# Designing a minibinder against UPF0235 protein E3J72_14100

The target is UPF0235 protein E3J72_14100, from a Planctomycetota bacterium.

Target sequence: MLEIRDSGRGIIIPVRATPGARRNAVLGLHGGRLKISVCAAPEGGKANKAVAGVLAKALRVRRSQVKLVTGETNRNKTFRVTGLTRDEIEARLNSL

Starting binder: SEEDAEMEAFMKELKKAYKREVRKGKRAGLSFEEILEKYQIDTLDEQANHPKKYLLTAKEARAYRKLREELEAFYESDEDDEDD

This is the structural model for those sequences.
Amino acid sequence: MLEIRDSGRGIIIPVRATPGARRNAVLGLHGGRLKISVCAAPEGGKANKAVAGVLAKALRVRRSQVKLVTGETNRNKTFRVTGLTRDEIEARLNSL
Amino acid sequence: SEEDAEMEAFMKELKKAYKREVRKGKRAGLSFEEILEKYQIDTLDEQANHPKKYLLTAKEARAYRKLREELEAFYESDEDDEDD
């Protein structure tokens, strides 16, 4: 089950990222984290930007509504999403 | 095929990117194990070992495993007697 948290300033989504992948995709859930693959390599923060983009697209929000909170150099990351409730996030991710 | 050519071009660019990171980490005095974690190169093994999970064909999975092996060999190579 995805371990979503309400931070008071948005919803925190835990992510497990796979940089250098063949596809940009939401791969499912594992260990309470949303698994996201991206084609970008980790260098220069490119993977982080790509992960944020995949998440924004999956949630149908603007990129400005998705911000990296923790895990800049770690595959285990958290993102803050504004403009959606917890239930809306769960519904949109389950419809994937 | 056109898909095979696109895969080969992607793998070539991916190899270049990871070799830069391996070279950077080696020059900084990191072990290969430290480089794997710092630059997230361990994802290559994960993908090769679980291709369906990462939407890979068998051919792509073999390419990922080969790349992982090449990066370790590159790290261990004595060809870098120009360690500037």

All structures and effects on binding described here are computed predictions, not measurements.

## Variant 1

Q: Does phenylalanine in place of the binder's Met11 raise, lower or preserve predicted binding?

A: It raises it greatly, and this variant becomes the parent, the design that later changes build on. Met11, in helix 1, had no stable target contact. Phe11 rests against the target's Arg22, whose flat, charged end probably suits an aromatic ring. Binder Glu6 also gains a salt bridge to Arg22, while binder Phe10 leaves target Ala21.

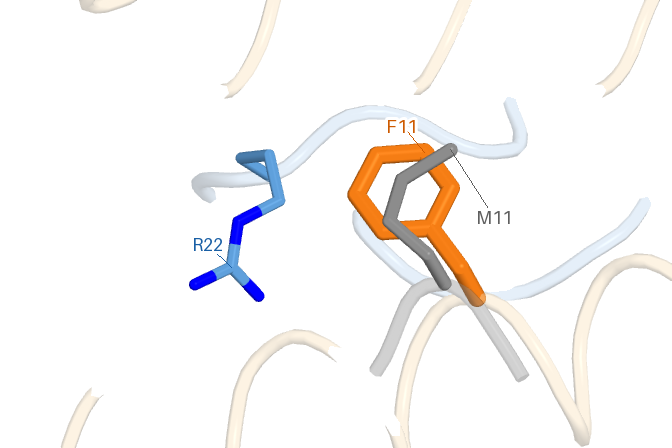
Phenylalanine (orange) in place of Met11 (gray), with target Arg22 (blue). Dashes in these pictures mark polar contacts in a single prediction; the description keeps to bonds found in a majority of the models.

## Variant 2

Q: Is predicted binding gained or reduced with phenylalanine in place of the binder's Leu55 and methionine in place of Leu56?

A: Sharply reduced. In the parent, these loop leucines lie against the target's Arg23 and Arg22, respectively. The variant cannot be placed reliably on the target, so neither change can be singled out.

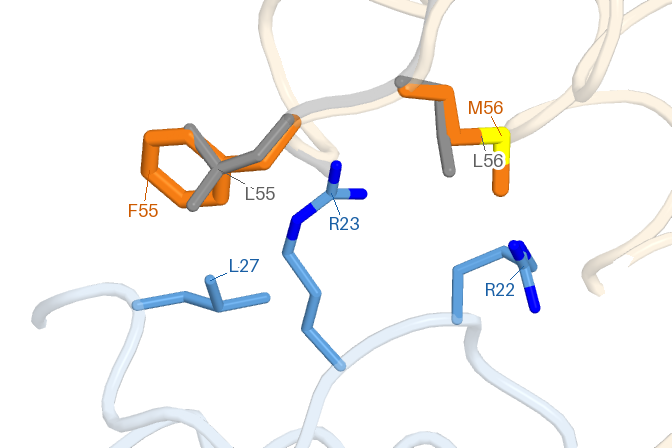
Phe55 and Met56 laid onto the parent's pose, with target Arg22, Arg23 and Leu27.

## Variant 3

Q: Would glutamate in place of the binder's Lys53 help or hurt the modelled interaction?

A: It helps, giving a new parent. This loop lysine sat near the target's Lys35, positive beside positive. Glu53 forms a salt bridge there, so the gain likely comes from turning repulsion into attraction.

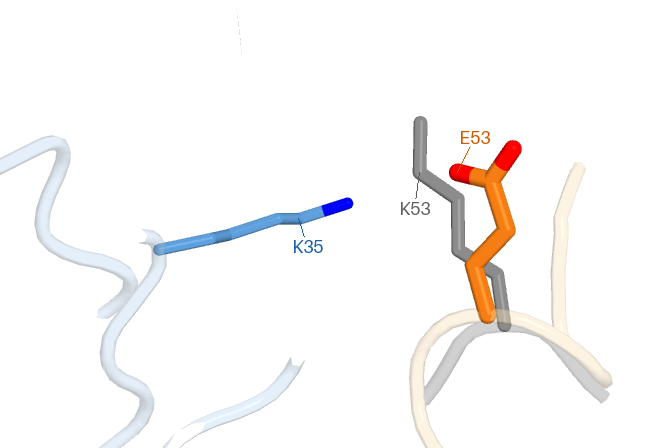
Glutamate in place of Lys53, with target Lys35.

## Variant 4

Q: Does glutamine in place of the binder's Leu55 help or harm predicted binding?

A: Neither, really, so the parent stays. Glutamine gives up leucine's side-chain contacts with target Arg23 and Leu27 but keeps the backbone hydrogen bond to Arg23. Those nonpolar contacts appear dispensable.

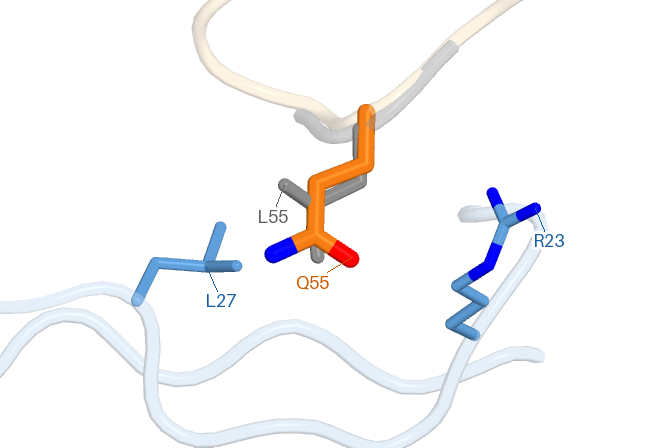
Glutamine in place of Leu55, with target Arg23 and Leu27.

## Variant 5

Q: Is expected binding raised, lowered or preserved by tryptophan in place of the binder's Asp42?

A: Lowered. This helix 3 position trades a salt bridge with target Arg75 for ring contact. Binder Glu37 gains a bridge to Arg75, but binder Glu46 loses its own, and binder Thr43 loses its hydrogen bond to the backbone of target Pro19. The bulky ring may unsettle its neighbors.

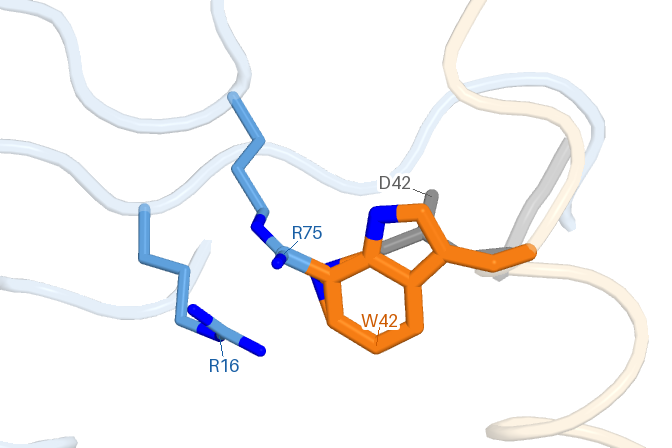
Tryptophan in place of Asp42, with target Arg16 and Arg75.

## Variant 6

Q: With aspartate in place of the binder's Gln40, is predicted binding gained or reduced?

A: Reduced. The loop glutamine touched target Pro19, Pro42 and Arg75. Aspartate retains only Arg75, and binder Thr43 again loses its hydrogen bond to Pro19. A shorter, charged side chain probably fits poorly against the prolines.

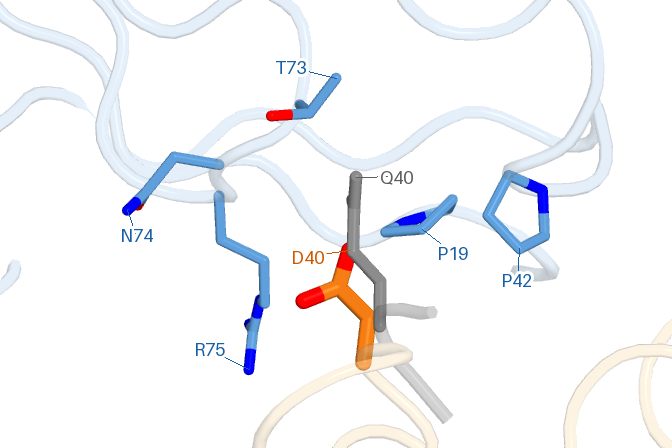
Aspartate in place of Gln40, with target Pro19, Pro42 and Arg75.

## Variant 7

Q: Would glutamate in place of the binder's Phe10, with asparagine in place of Leu55, help or hurt the modelled interaction?

A: They hurt badly, and no dependable complex emerges. Phe10, in helix 1, lay against target Arg22, and Leu55 against target Arg23 and Leu27. Since position 55 tolerates glutamine, losing the ring is the likelier cause, though this remains untested.

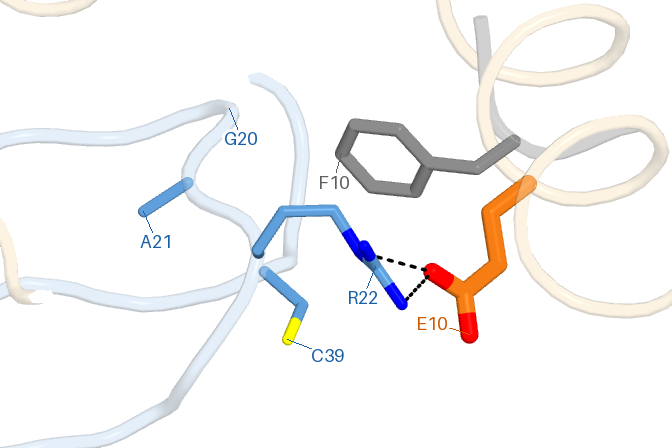
Glutamate in place of Phe10, with target Gly20, Ala21, Arg22 and Cys39.

## Variant 8

Q: Is predicted binding helped or harmed by tryptophan in place of the binder's Tyr54 and phenylalanine in place of Leu55?

A: Harmed considerably. Trp54 keeps tyrosine's contacts with target Thr18 and Leu27. Phe55 still touches Leu27 and keeps the backbone hydrogen bond to target Arg23, but loses side-chain contact with it. Binder Gln47 leaves Thr18. These modest shifts do not explain so large a drop.

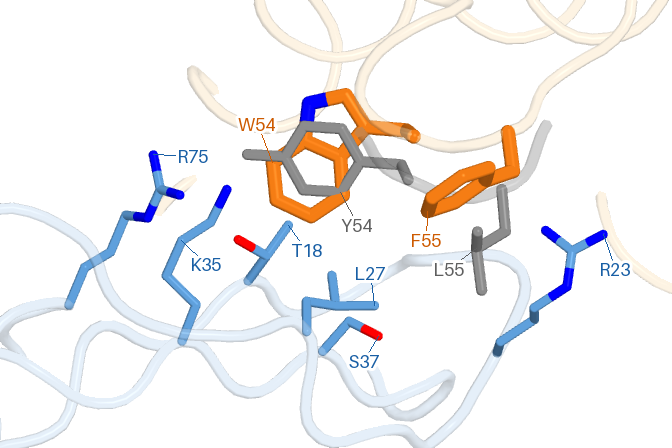
Trp54 and Phe55, with target residues including Thr18, Arg23 and Leu27.

## Variant 9

Q: Do glutamine in place of the binder's Glu21 and phenylalanine in place of Leu56 raise, lower or preserve predicted binding?

A: They lower it steeply. Gln21, in helix 1, removes a like-charge pairing with target Glu43 and hydrogen-bonds to the backbone of target Pro42. Phe56 touches target Ala21 as well as Arg22. However, binder Glu6 loses its Arg22 bridge, and binder Gln40 and Thr43 lose their contact and hydrogen bond, respectively, with target Pro19. Neither change can be blamed alone.

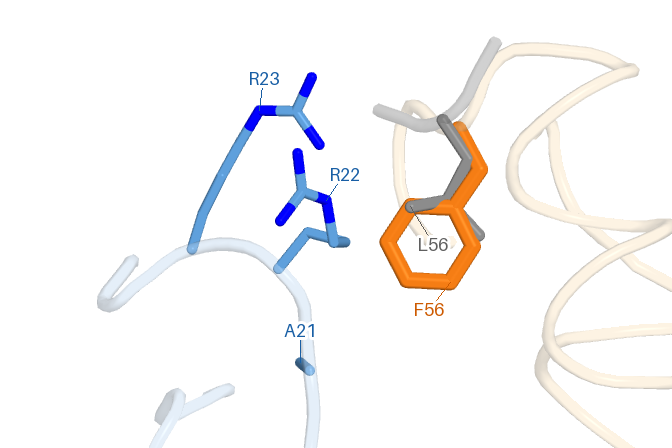
Phenylalanine in place of Leu56, with target Ala21, Arg22 and Arg23.

## Variant 10

Q: Is modelled binding gained or reduced with phenylalanine in place of the binder's Glu6?

A: Greatly reduced. Glu6, in helix 1, formed a salt bridge with target Arg22, which Phe6 only grazes. The ring probably offers nothing to replace that charge attraction.

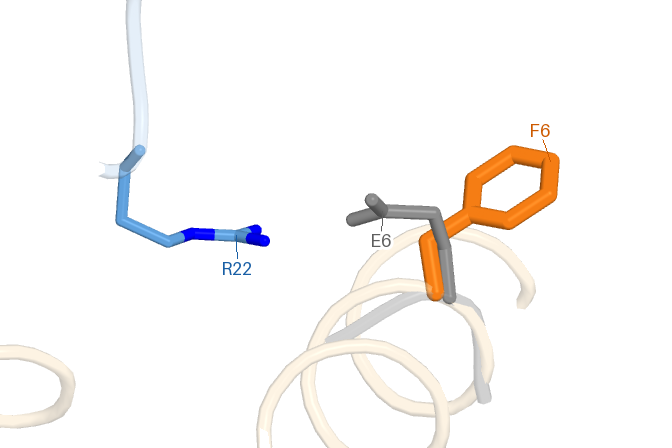
Phenylalanine in place of Glu6, with target Arg22.

## Variant 11

Q: Would aspartate in place of the binder's Leu56 help or hurt the predicted interaction?

A: Neither, and the parent stays. Position 56 exchanges contact with target Arg22 for a salt bridge to target Arg23, which binder Glu60 also bridges. Meanwhile, binder Glu6 loses its Arg22 bridge, binder Gln40 leaves target Pro19 and reaches Thr73, and binder Thr43 loses its hydrogen bond to Pro19. Gains and losses seem to cancel.

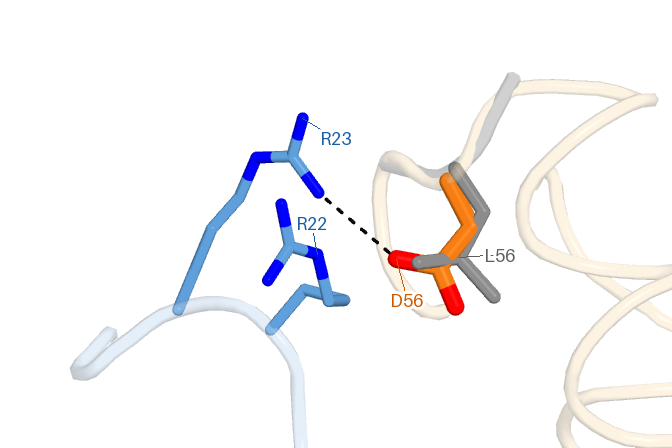
Aspartate in place of Leu56, with target Arg22 and Arg23.

## Variant 12

Q: Does methionine in place of the binder's Glu46 help or harm expected binding?

A: It harms it severely. Glu46, in helix 3, bridged target Arg16 and Arg75. Neutral methionine scarcely reaches either, and binder Thr43 loses its hydrogen bond to target Pro19. This positive patch appears to need an acid here.

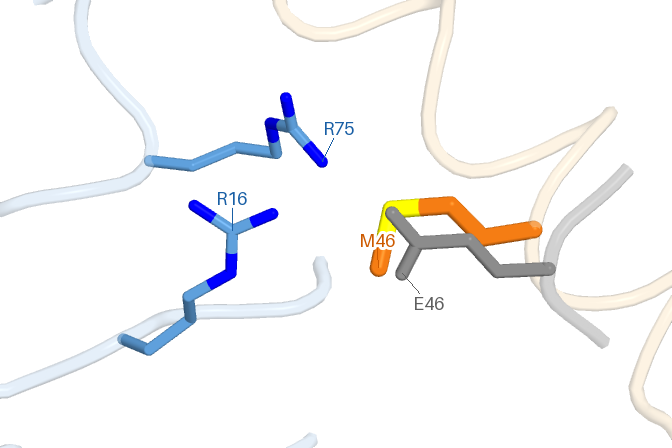
Methionine in place of Glu46, with target Arg16 and Arg75.

## Variant 13

Q: Does proline in place of the binder's Tyr39 raise, lower or preserve predicted binding?

A: It lowers it. Tyr39, in helix 2, only brushed target Pro42, and Pro39 brushes target Thr73 and Arg75. Despite gains elsewhere, including a bridge from binder Glu60 to target Arg23, binder Gln40 leaves target Pro19 and Pro42. Proline's constrained backbone may displace this neighbor.

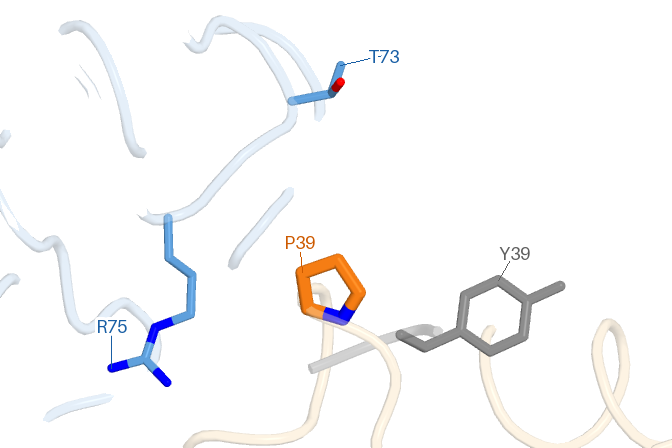
Proline in place of Tyr39, with the old binder laid onto the new pose beside target Thr73 and Arg75.

## Variant 14

Q: Is predicted binding gained or reduced with leucine in place of the binder's Glu21 and glutamate in place of Asp42?

A: Gained, and both changes enter the parent. Leu21 removes the negative charge beside target Glu43 and nestles against it and target Pro42. Glu42 keeps the bridge to target Arg75. Binder Gln40 and Gln47 gain hydrogen bonds to the backbones of target Thr73 and Gly20, while losses include binder Glu46's bridge to target Arg16. Relieved repulsion and added nonpolar contact plausibly help, but the changes are not separated.

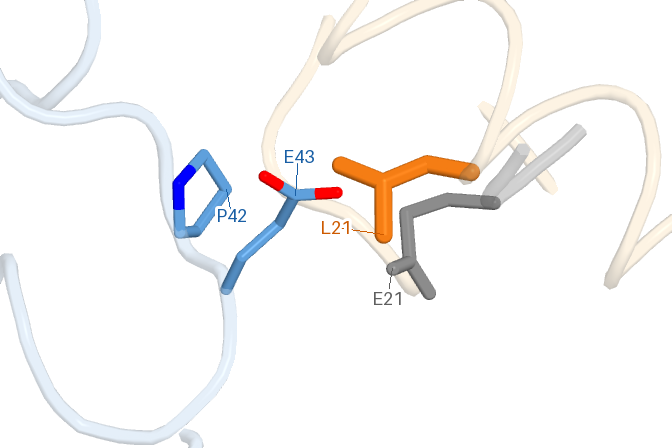
Leucine in place of Glu21, with target Pro42 and Glu43.

## Variant 15

Q: Would glutamine in place of the binder's Glu34 help or hurt the modelled interaction?

A: Neither, so it is not kept. Neither side chain makes a lasting target contact from this helix 2 position, which probably explains why the charge matters little.

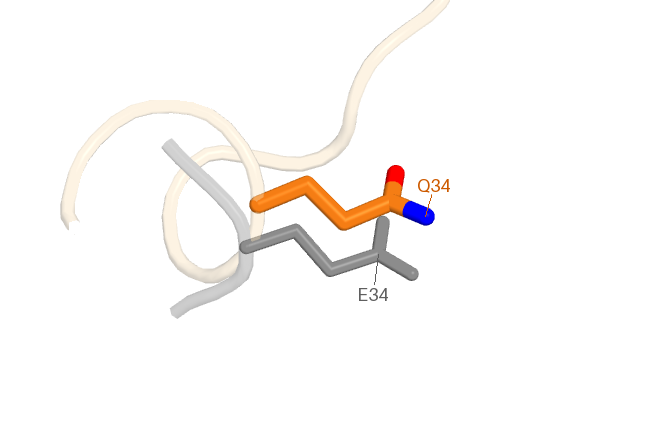
Glutamine in place of Glu34, with no target residue near enough to draw.

## Variant 16

Q: Is predicted binding helped or harmed by threonine in place of the binder's Glu42?

A: It is about unchanged, and the parent stays. Threonine loses the salt bridge and hardly contacts target Arg75. That bridge therefore seems optional, suggesting that tryptophan's earlier cost came from bulk more than lost charge.

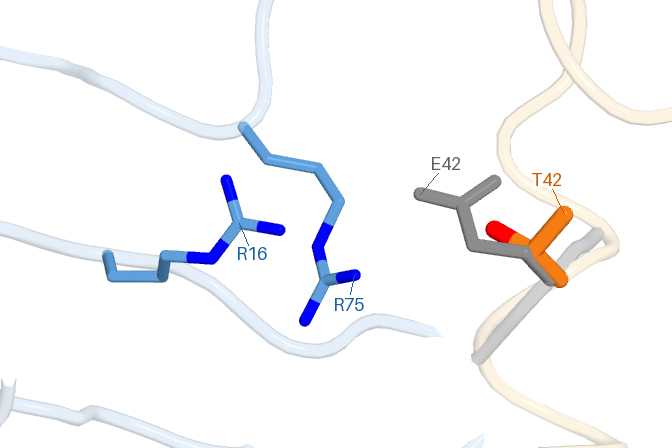
Threonine in place of Glu42, with target Arg16 and Arg75.

## What this target wants

The best design is variant 14, carrying Phe11, Leu21, Glu42 and Glu53. It is predicted to bind far better than the starting binder, with a confidently modelled interface.

Final binder: SEEDAEMEAFFKELKKAYKRLVRKGKRAGLSFEEILEKYQIETLDEQANHPKEYLLTAKEARAYRKLREELEAFYESDEDDEDD

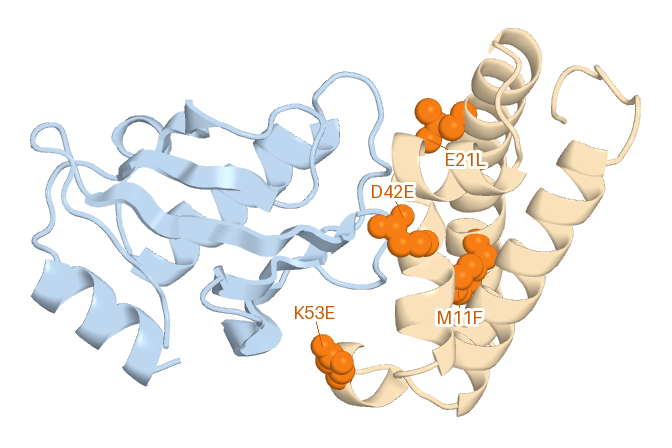
The final complex, with the target pale blue, the binder pale orange and changed side chains as orange spheres.

The predictions favor surrounding the target's Arg22 with aromatic rings and acid: binder Phe11 and Glu6 have direct support, and Phe10, Glu60 and Tyr64 complete the site. They also favor glutamate at binder position 46, facing target Arg75, and at 53, facing target Lys35. Binder Gln40 suits target Pro19 and Pro42, and leucine at binder position 21 appears to suit target Pro42 and Glu43.

Binder positions 34, 42, 55 and 56 tolerate glutamine, threonine, glutamine and aspartate, respectively. The predictions argue against like charges facing each other, hydrophobic replacements for binder Glu6 or Glu46, proline at 39, aspartate at 40 and tryptophan at 42. Larger aromatic residues in the binder's 54–56 loop also warrant caution, although they appeared only in paired changes.